Side-chain choices in a minibinder against an IrrE N-terminal-like domain-containing protein

The target is an IrrE N-terminal-like domain-containing protein, or one domain of it: MYQTPEQKTKARNKVIKWLMNYAMEHQYGVTFCYTAENDDPSEAFPEYRTAVINANWKNIDEIPFIIGHELGHLFLGHEKSEYRFSSVNGIRLEREANEFSLYLLTQYCDLHEIYFYNMYTFAQAFGIPRDCYYLLEEQA

The starting minibinder is: GYNIKKMTWKELLDLIKEIVKNNTLEEMEEKLKEILDQAMAFSPITQAFIVAAIFMAVDEFLPGNKEAIEIVQKLAKERGIDFEVVTEGGIYN

Every structure and outcome here is a computed prediction, and nothing has been measured.

What happens when the binder takes Lys10→Leu in helix 1 and Pro44→Met in helix 3, where the lysine's backbone hydrogen-bonds to target Tyr48 and the proline rests on target Thr35 and Ala36? The pair is predicted to weaken binding. The mutant cannot be placed reliably on the target, and neither substitution can be singled out.

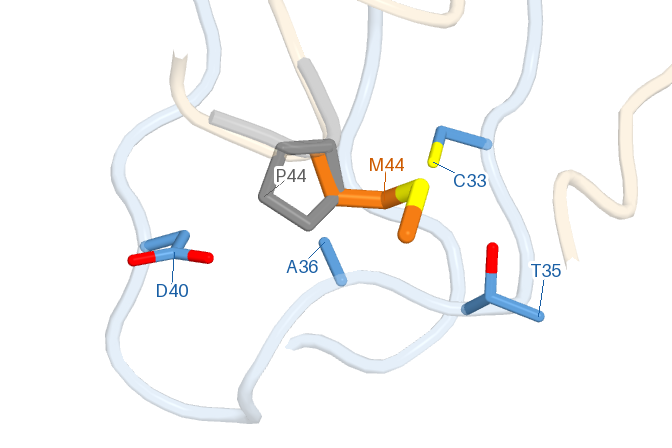
Binder Pro44→Met near target Thr35 and Ala36, with the old side chain gray, the new one orange and target residues blue. Each close-up shows one of several predicted models, with close polar atoms joined by dashes; a bond that most other predictions lack is treated as absent in the text.

How about Phe49→Tyr in binder helix 3, where the ring lies against target Phe45, Tyr48 and Thr50? Predicted binding weakens. Tyrosine keeps only Phe45, although binder Ala52 gains target Thr31. There may be little room for the added hydroxyl.

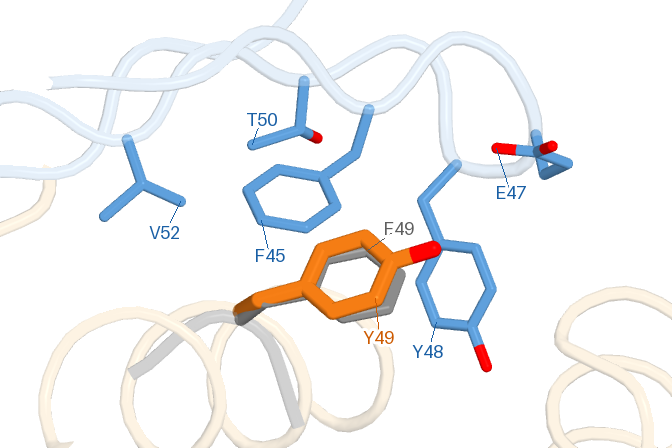
Binder Phe49→Tyr beside target Phe45, Tyr48 and Thr50.

Binder Ile45, also in helix 3, touches target Cys33, Ala36, Glu43, Val52 and Asn54. What does Ile45→Asn do? It is predicted to weaken binding greatly. No dependable bound arrangement emerges, and a short polar amide probably suits this partly hydrophobic patch poorly.

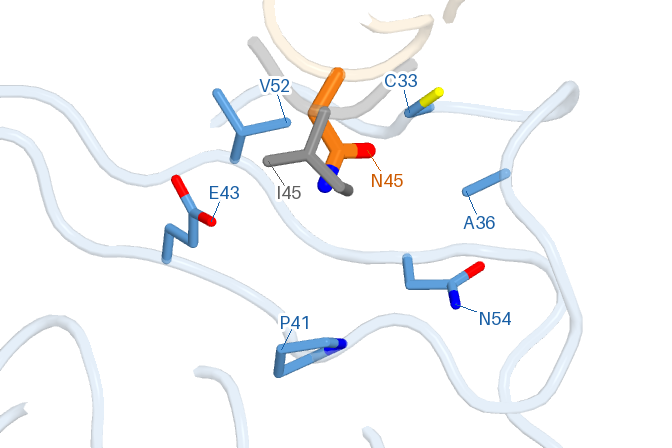
Binder Ile45→Asn among target Cys33, Ala36 and Val52.

What of Glu88→Pro, in a binder loop that only grazes target Met24 and Gln27? This is predicted to strengthen binding greatly, and the mutant becomes the current lead. Proline settles against both residues, while binder Ile45 loses target Glu43 and binder Glu84 loses a hydrogen bond to target Tyr34. The ring plausibly supplies a compact nonpolar surface and steadies the loop.

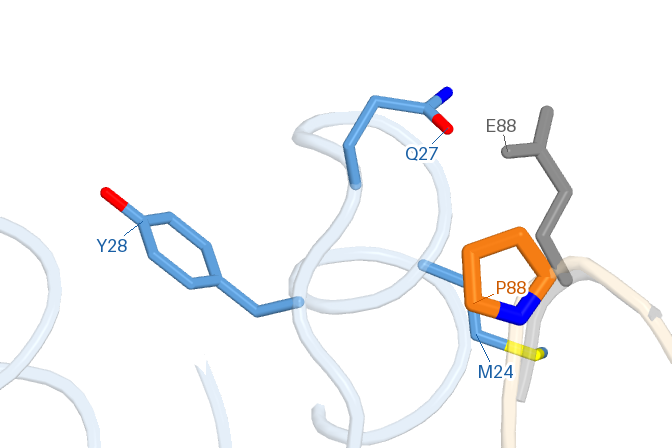
Binder Glu88→Pro beside target Met24, Gln27 and Tyr28.

Suppose the current lead takes Ile45→Thr, facing target Cys33, Ala36, Val52 and Asn54, and Phe83→Ile, in the strand that here skims target Thr31, Phe32 and Tyr34? Binding is predicted to weaken. Threonine hydrogen-bonds to target Glu43 but retains only Val52, and the new isoleucine meets Thr31 and Cys33. Binder Pro44 and Val85 lose target Thr35 and Thr31, respectively. Lost packing may outweigh the gains, though the substitutions cannot be separated.

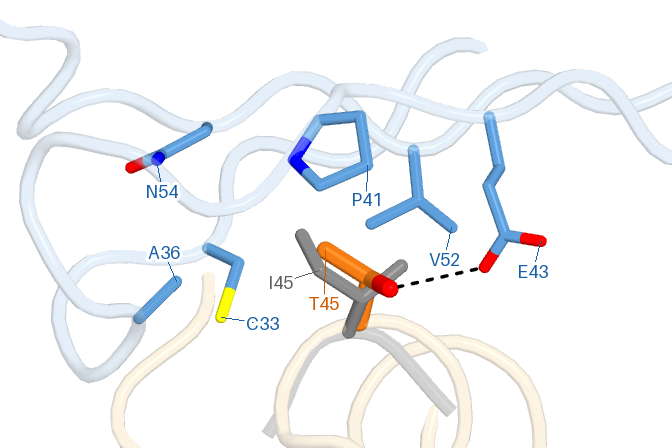
Binder Ile45→Thr near target Glu43 and Val52.

In the binder's strand, Glu84 touches target Phe32 and pairs with its backbone. How does Glu84→His fare? The prediction is weaker binding. Histidine keeps both interactions and adds target Tyr34, and binder Ile45 regains target Glu43, so the contacts do not explain the result.

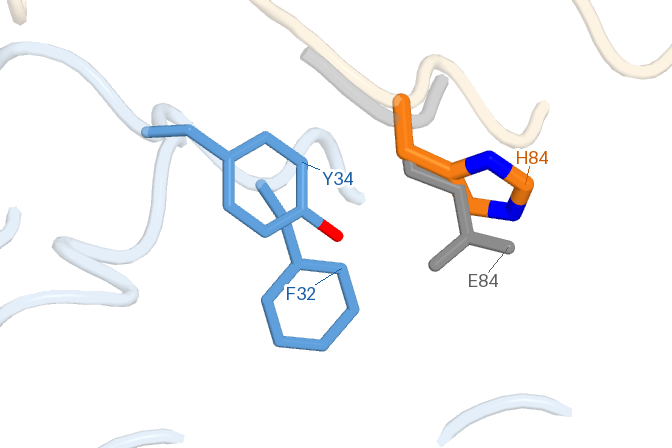
Binder Glu84→His beside target Phe32 and Tyr34.

What follows from Ala48→Tyr in binder helix 3, where the methyl group meets target Cys33? Predicted binding weakens sharply. The tyrosine lies on target Val52 and the binder shifts, reaching target Lys80 and Asp40 while its Lys10, Leu13 and Phe49 all leave target Tyr48. The ring seems too large for the helix to keep its seat.

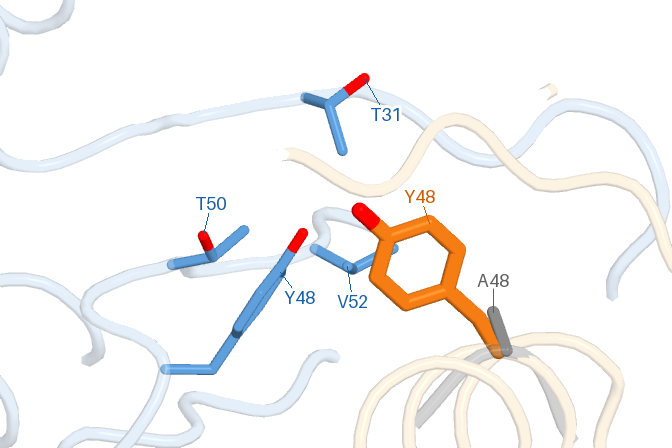
Binder Ala48→Tyr near target Thr50 and Val52, with the old binder laid onto the new pose.

And Glu84→Pro, at the binder position that leans on target Phe32 and bonds to its backbone? A large weakening of binding is predicted, with no trustworthy placement of the binder. Proline lacks an amide hydrogen and restricts the backbone, so it probably disrupts the strand pairing.

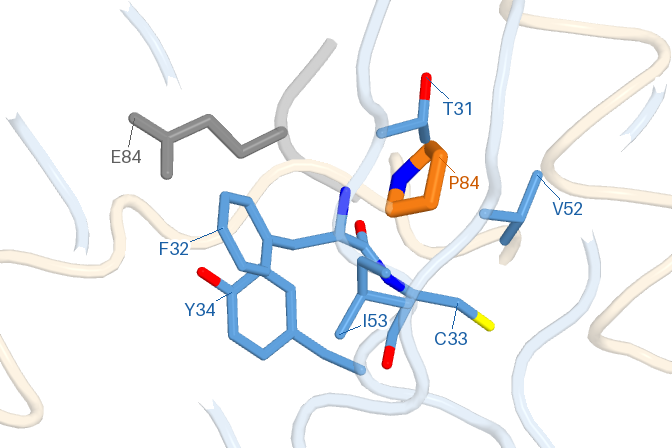
Binder Glu84→Pro near target Phe32 and Tyr34, with the mutant laid onto the earlier design's pose.

Next along the binder's strand, Val85 rests on target Thr31. What does Val85→Tyr bring? It is predicted to weaken binding greatly. Tyrosine only brushes target Val30 and Thr31, and binder Pro88 loses target Gln27, although binder Glu84 gains target Tyr34. The long ring apparently cannot tuck in where valine does.

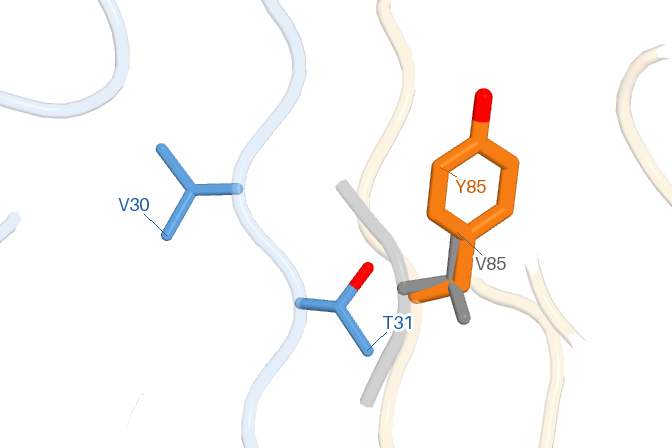
Binder Val85→Tyr beside target Val30 and Thr31.

What if the binder takes Pro44→Ser, against target Thr35 and Ala36, with Pro88→Phe, against target Met24 and Gln27? Much weaker binding is predicted. Serine keeps both neighbors and hydrogen-bonds to the Thr35 backbone, while phenylalanine loses Met24. Either that lost contact or the added flexibility at both sites could contribute.

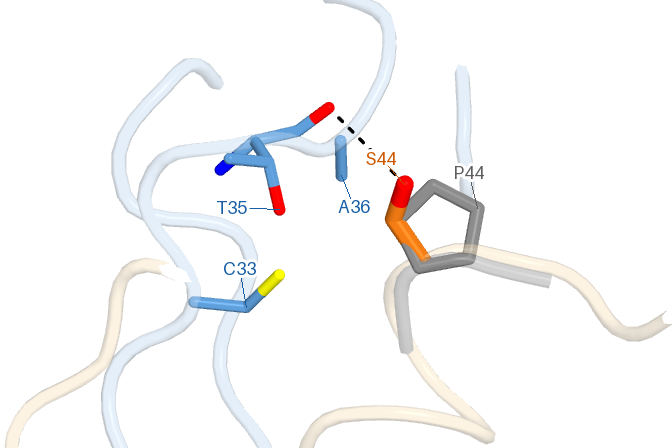
Binder Pro44→Ser near target Thr35 and Ala36.

How does the binder respond to Phe49→Trp, amid target Phe45, Tyr48 and Thr50? This substitution is predicted to weaken binding. Tryptophan retains only Phe45, and target Tyr48 gains binder Ala53 but loses its bond to binder Lys10. As with tyrosine, a larger ring may crowd the site.

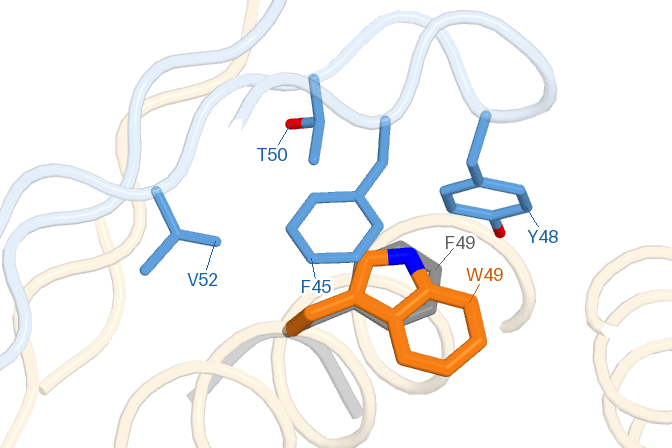
Binder Phe49→Trp beside target Phe45, Tyr48 and Thr50.

Binder Ile45 covers target Cys33, Ala36, Val52 and Asn54, while Val86 in the binder's strand touches target Met20 and Met24 and pairs with the Val30 backbone. What do Ile45→Gln and Val86→Tyr do together? Predicted binding is about unchanged, and the current lead stays. Glutamine meets target Ala36 and Asp40 and bonds to the Pro41 backbone, while tyrosine adds target Phe32 to valine's contacts. Both could be neutral, or one could offset the other.

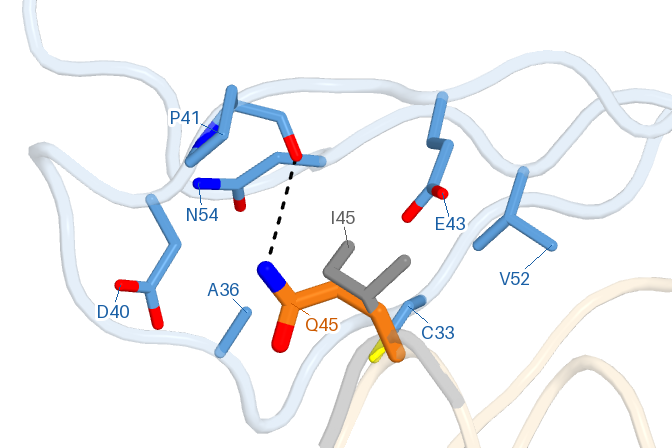
Binder Ile45→Gln near target Ala36, Asp40 and Pro41.

What about binder Ile45→Leu alone, on that same patch of target Cys33, Ala36, Val52 and Asn54? Binding is predicted to weaken. Leucine keeps these partners and adds target Asp40, but binder Val86 loses target Met20. Side-chain shape seems to matter as well as hydrophobicity.

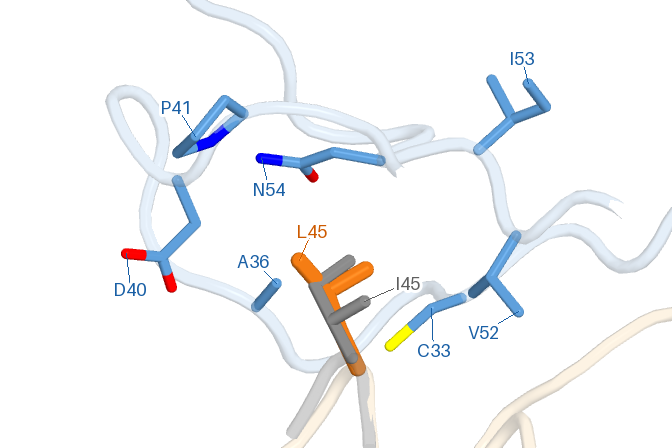
Binder Ile45→Leu among target Cys33, Asp40 and Val52.

How does Glu84→Tyr affect the binder, where glutamate lies on target Phe32 and pairs with its backbone? It is predicted to weaken binding. Tyrosine preserves both interactions and adds target Met20 and Tyr34, while binder Pro88 reaches target Tyr28. The contacts again leave the loss unexplained.

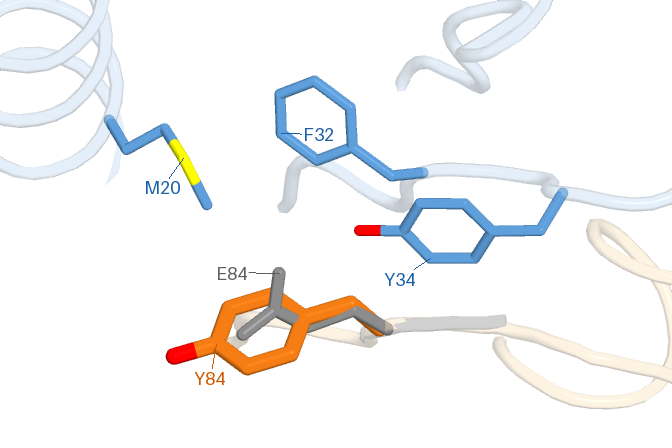
Binder Glu84→Tyr beside target Met20, Phe32 and Tyr34.

In binder helix 3, Pro44 sits on target Thr35 and Ala36, and Ala52 scarcely reaches target Thr31. What comes of Pro44→Thr with Ala52→Thr? Together they are predicted to weaken binding greatly. The first threonine keeps proline's partners and the second hydrogen-bonds to Thr31. Threonine's poor fit within helices might contribute, but neither substitution is tested alone.

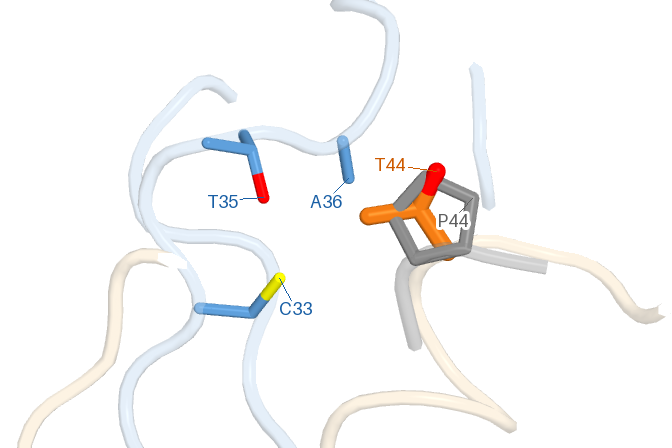
Binder Pro44→Thr near target Cys33, Thr35 and Ala36.

Where binder Val85 meets target Thr31, what is the effect of Val85→Leu? Predicted binding weakens steeply. Leucine still touches Thr31, and binder Phe83 and Glu84 gain contacts, so lost packing is no explanation. Leucine and tyrosine both lack valine's beta branch, which may help hold this strand in shape.

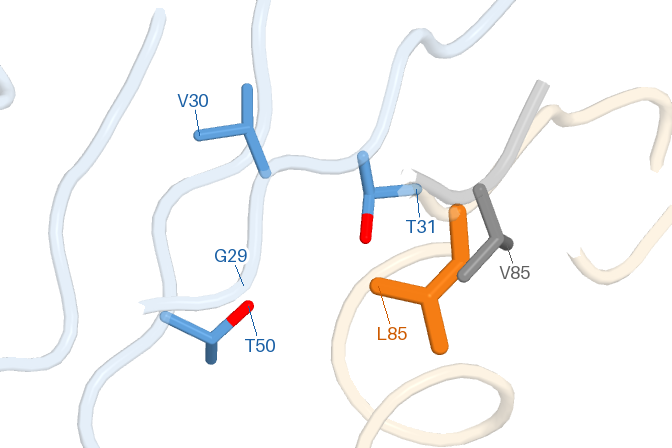
Binder Val85→Leu beside target Val30 and Thr31.

What of Met56→Tyr in binder helix 3, at the fringe of target Tyr48 and Thr50? Weaker binding is predicted. Tyrosine presses on Thr50 and hydrogen-bonds to it, and binder Glu84 bonds to target Tyr34. These gains give no clear reason for the outcome.

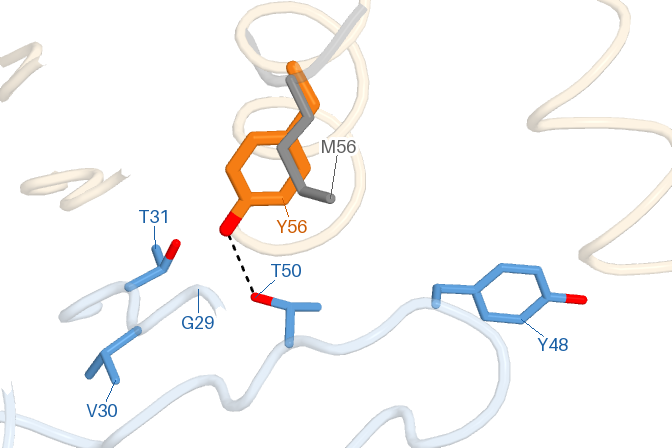
Binder Met56→Tyr near target Tyr48 and Thr50.

In the loop before the binder's strand, Asp82 touches target Tyr34 and pairs with its backbone. What does Asp82→Lys do? It is predicted to strengthen binding, and joins Pro88 in the current lead. The backbone bond persists while the packing moves to target Thr35. A positive charge may suit this acidic stretch of the target, though no salt bridge appears.

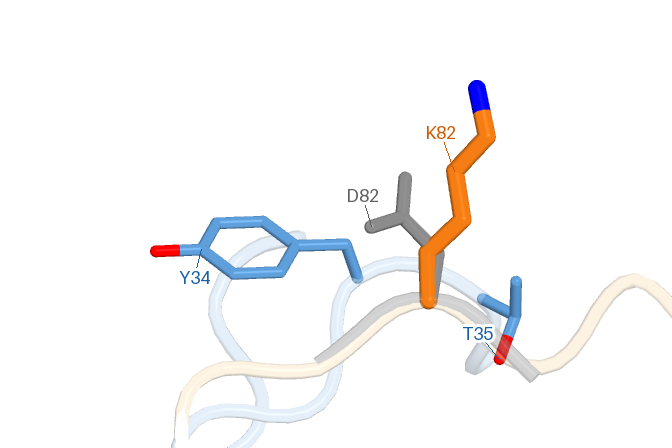
Binder Asp82→Lys beside target Tyr34 and Thr35.

Binder Trp9, in helix 1, lies on target Tyr48, and binder Phe49 on target Phe45, Tyr48 and Thr50. How do Trp9→Asp and Phe49→Gly fare together? They are predicted to strengthen binding greatly, and both enter the current lead. Aspartate touches target Glu47 and Tyr48, hydrogen-bonds to the latter and forms a salt bridge with target Lys80. Glycine makes little contact, but binder Ile45 and Ala53 now reach target Phe45 and Tyr48, respectively, and binder Lys10 trades its backbone bond for contact with target Glu47. New polar bonds and reduced bulk may both help, though neither substitution can be credited alone.

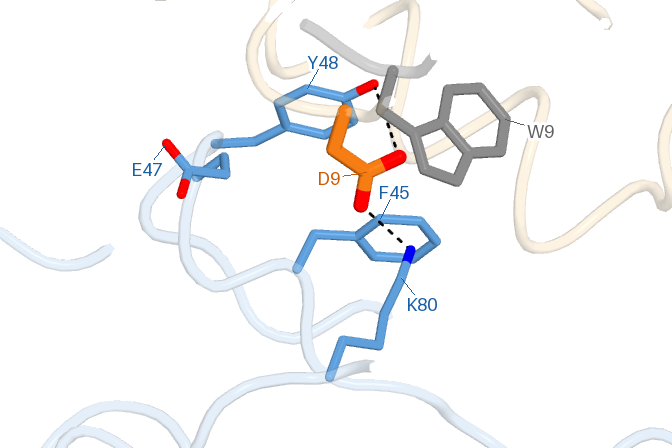
Binder Trp9→Asp near target Glu47, Tyr48 and Lys80.

The best design overall carries Trp9→Asp, Phe49→Gly, Asp82→Lys and Glu88→Pro, and is predicted to bind far more strongly than the start, with a confidently modelled interface: GYNIKKMTDKELLDLIKEIVKNNTLEEMEEKLKEILDQAMAFSPITQAGIVAAIFMAVDEFLPGNKEAIEIVQKLAKERGIKFEVVTPGGIYN

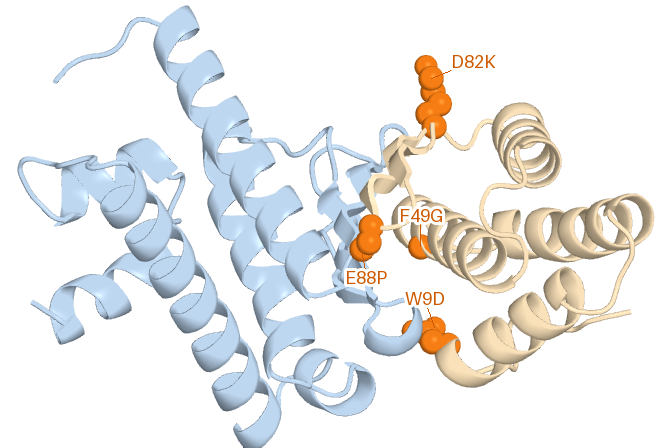
The final complex, with the target pale blue, the binder pale orange and side chains that differ from the start as orange spheres.

Against this target, the predictions favor a binder whose positions 82, 84 and 86 pair with the backbone of target Tyr34, Phe32 and Val30. Along that segment they prefer lysine at 82, glutamate at 84, valine at 85, and a hydrophobic residue at 86 with proline at 88, both against target Met24. In helix 3 they favor Pro44 on target Thr35 and Ala36, branched Ile45 over target Cys33 and Val52, and small Ala48. Around target Tyr48, they favor binder Asp9 combined with Gly49, supported by nonpolar Leu13, Ala53 and Met56.

The predictions argue against rings at binder positions 48, 56, 84 and 85, enlarging phenylalanine at 49, asparagine at 45, and even leucine at 45 or 85. An added contact or hydrogen bond alone is a poor guide to stronger predicted binding.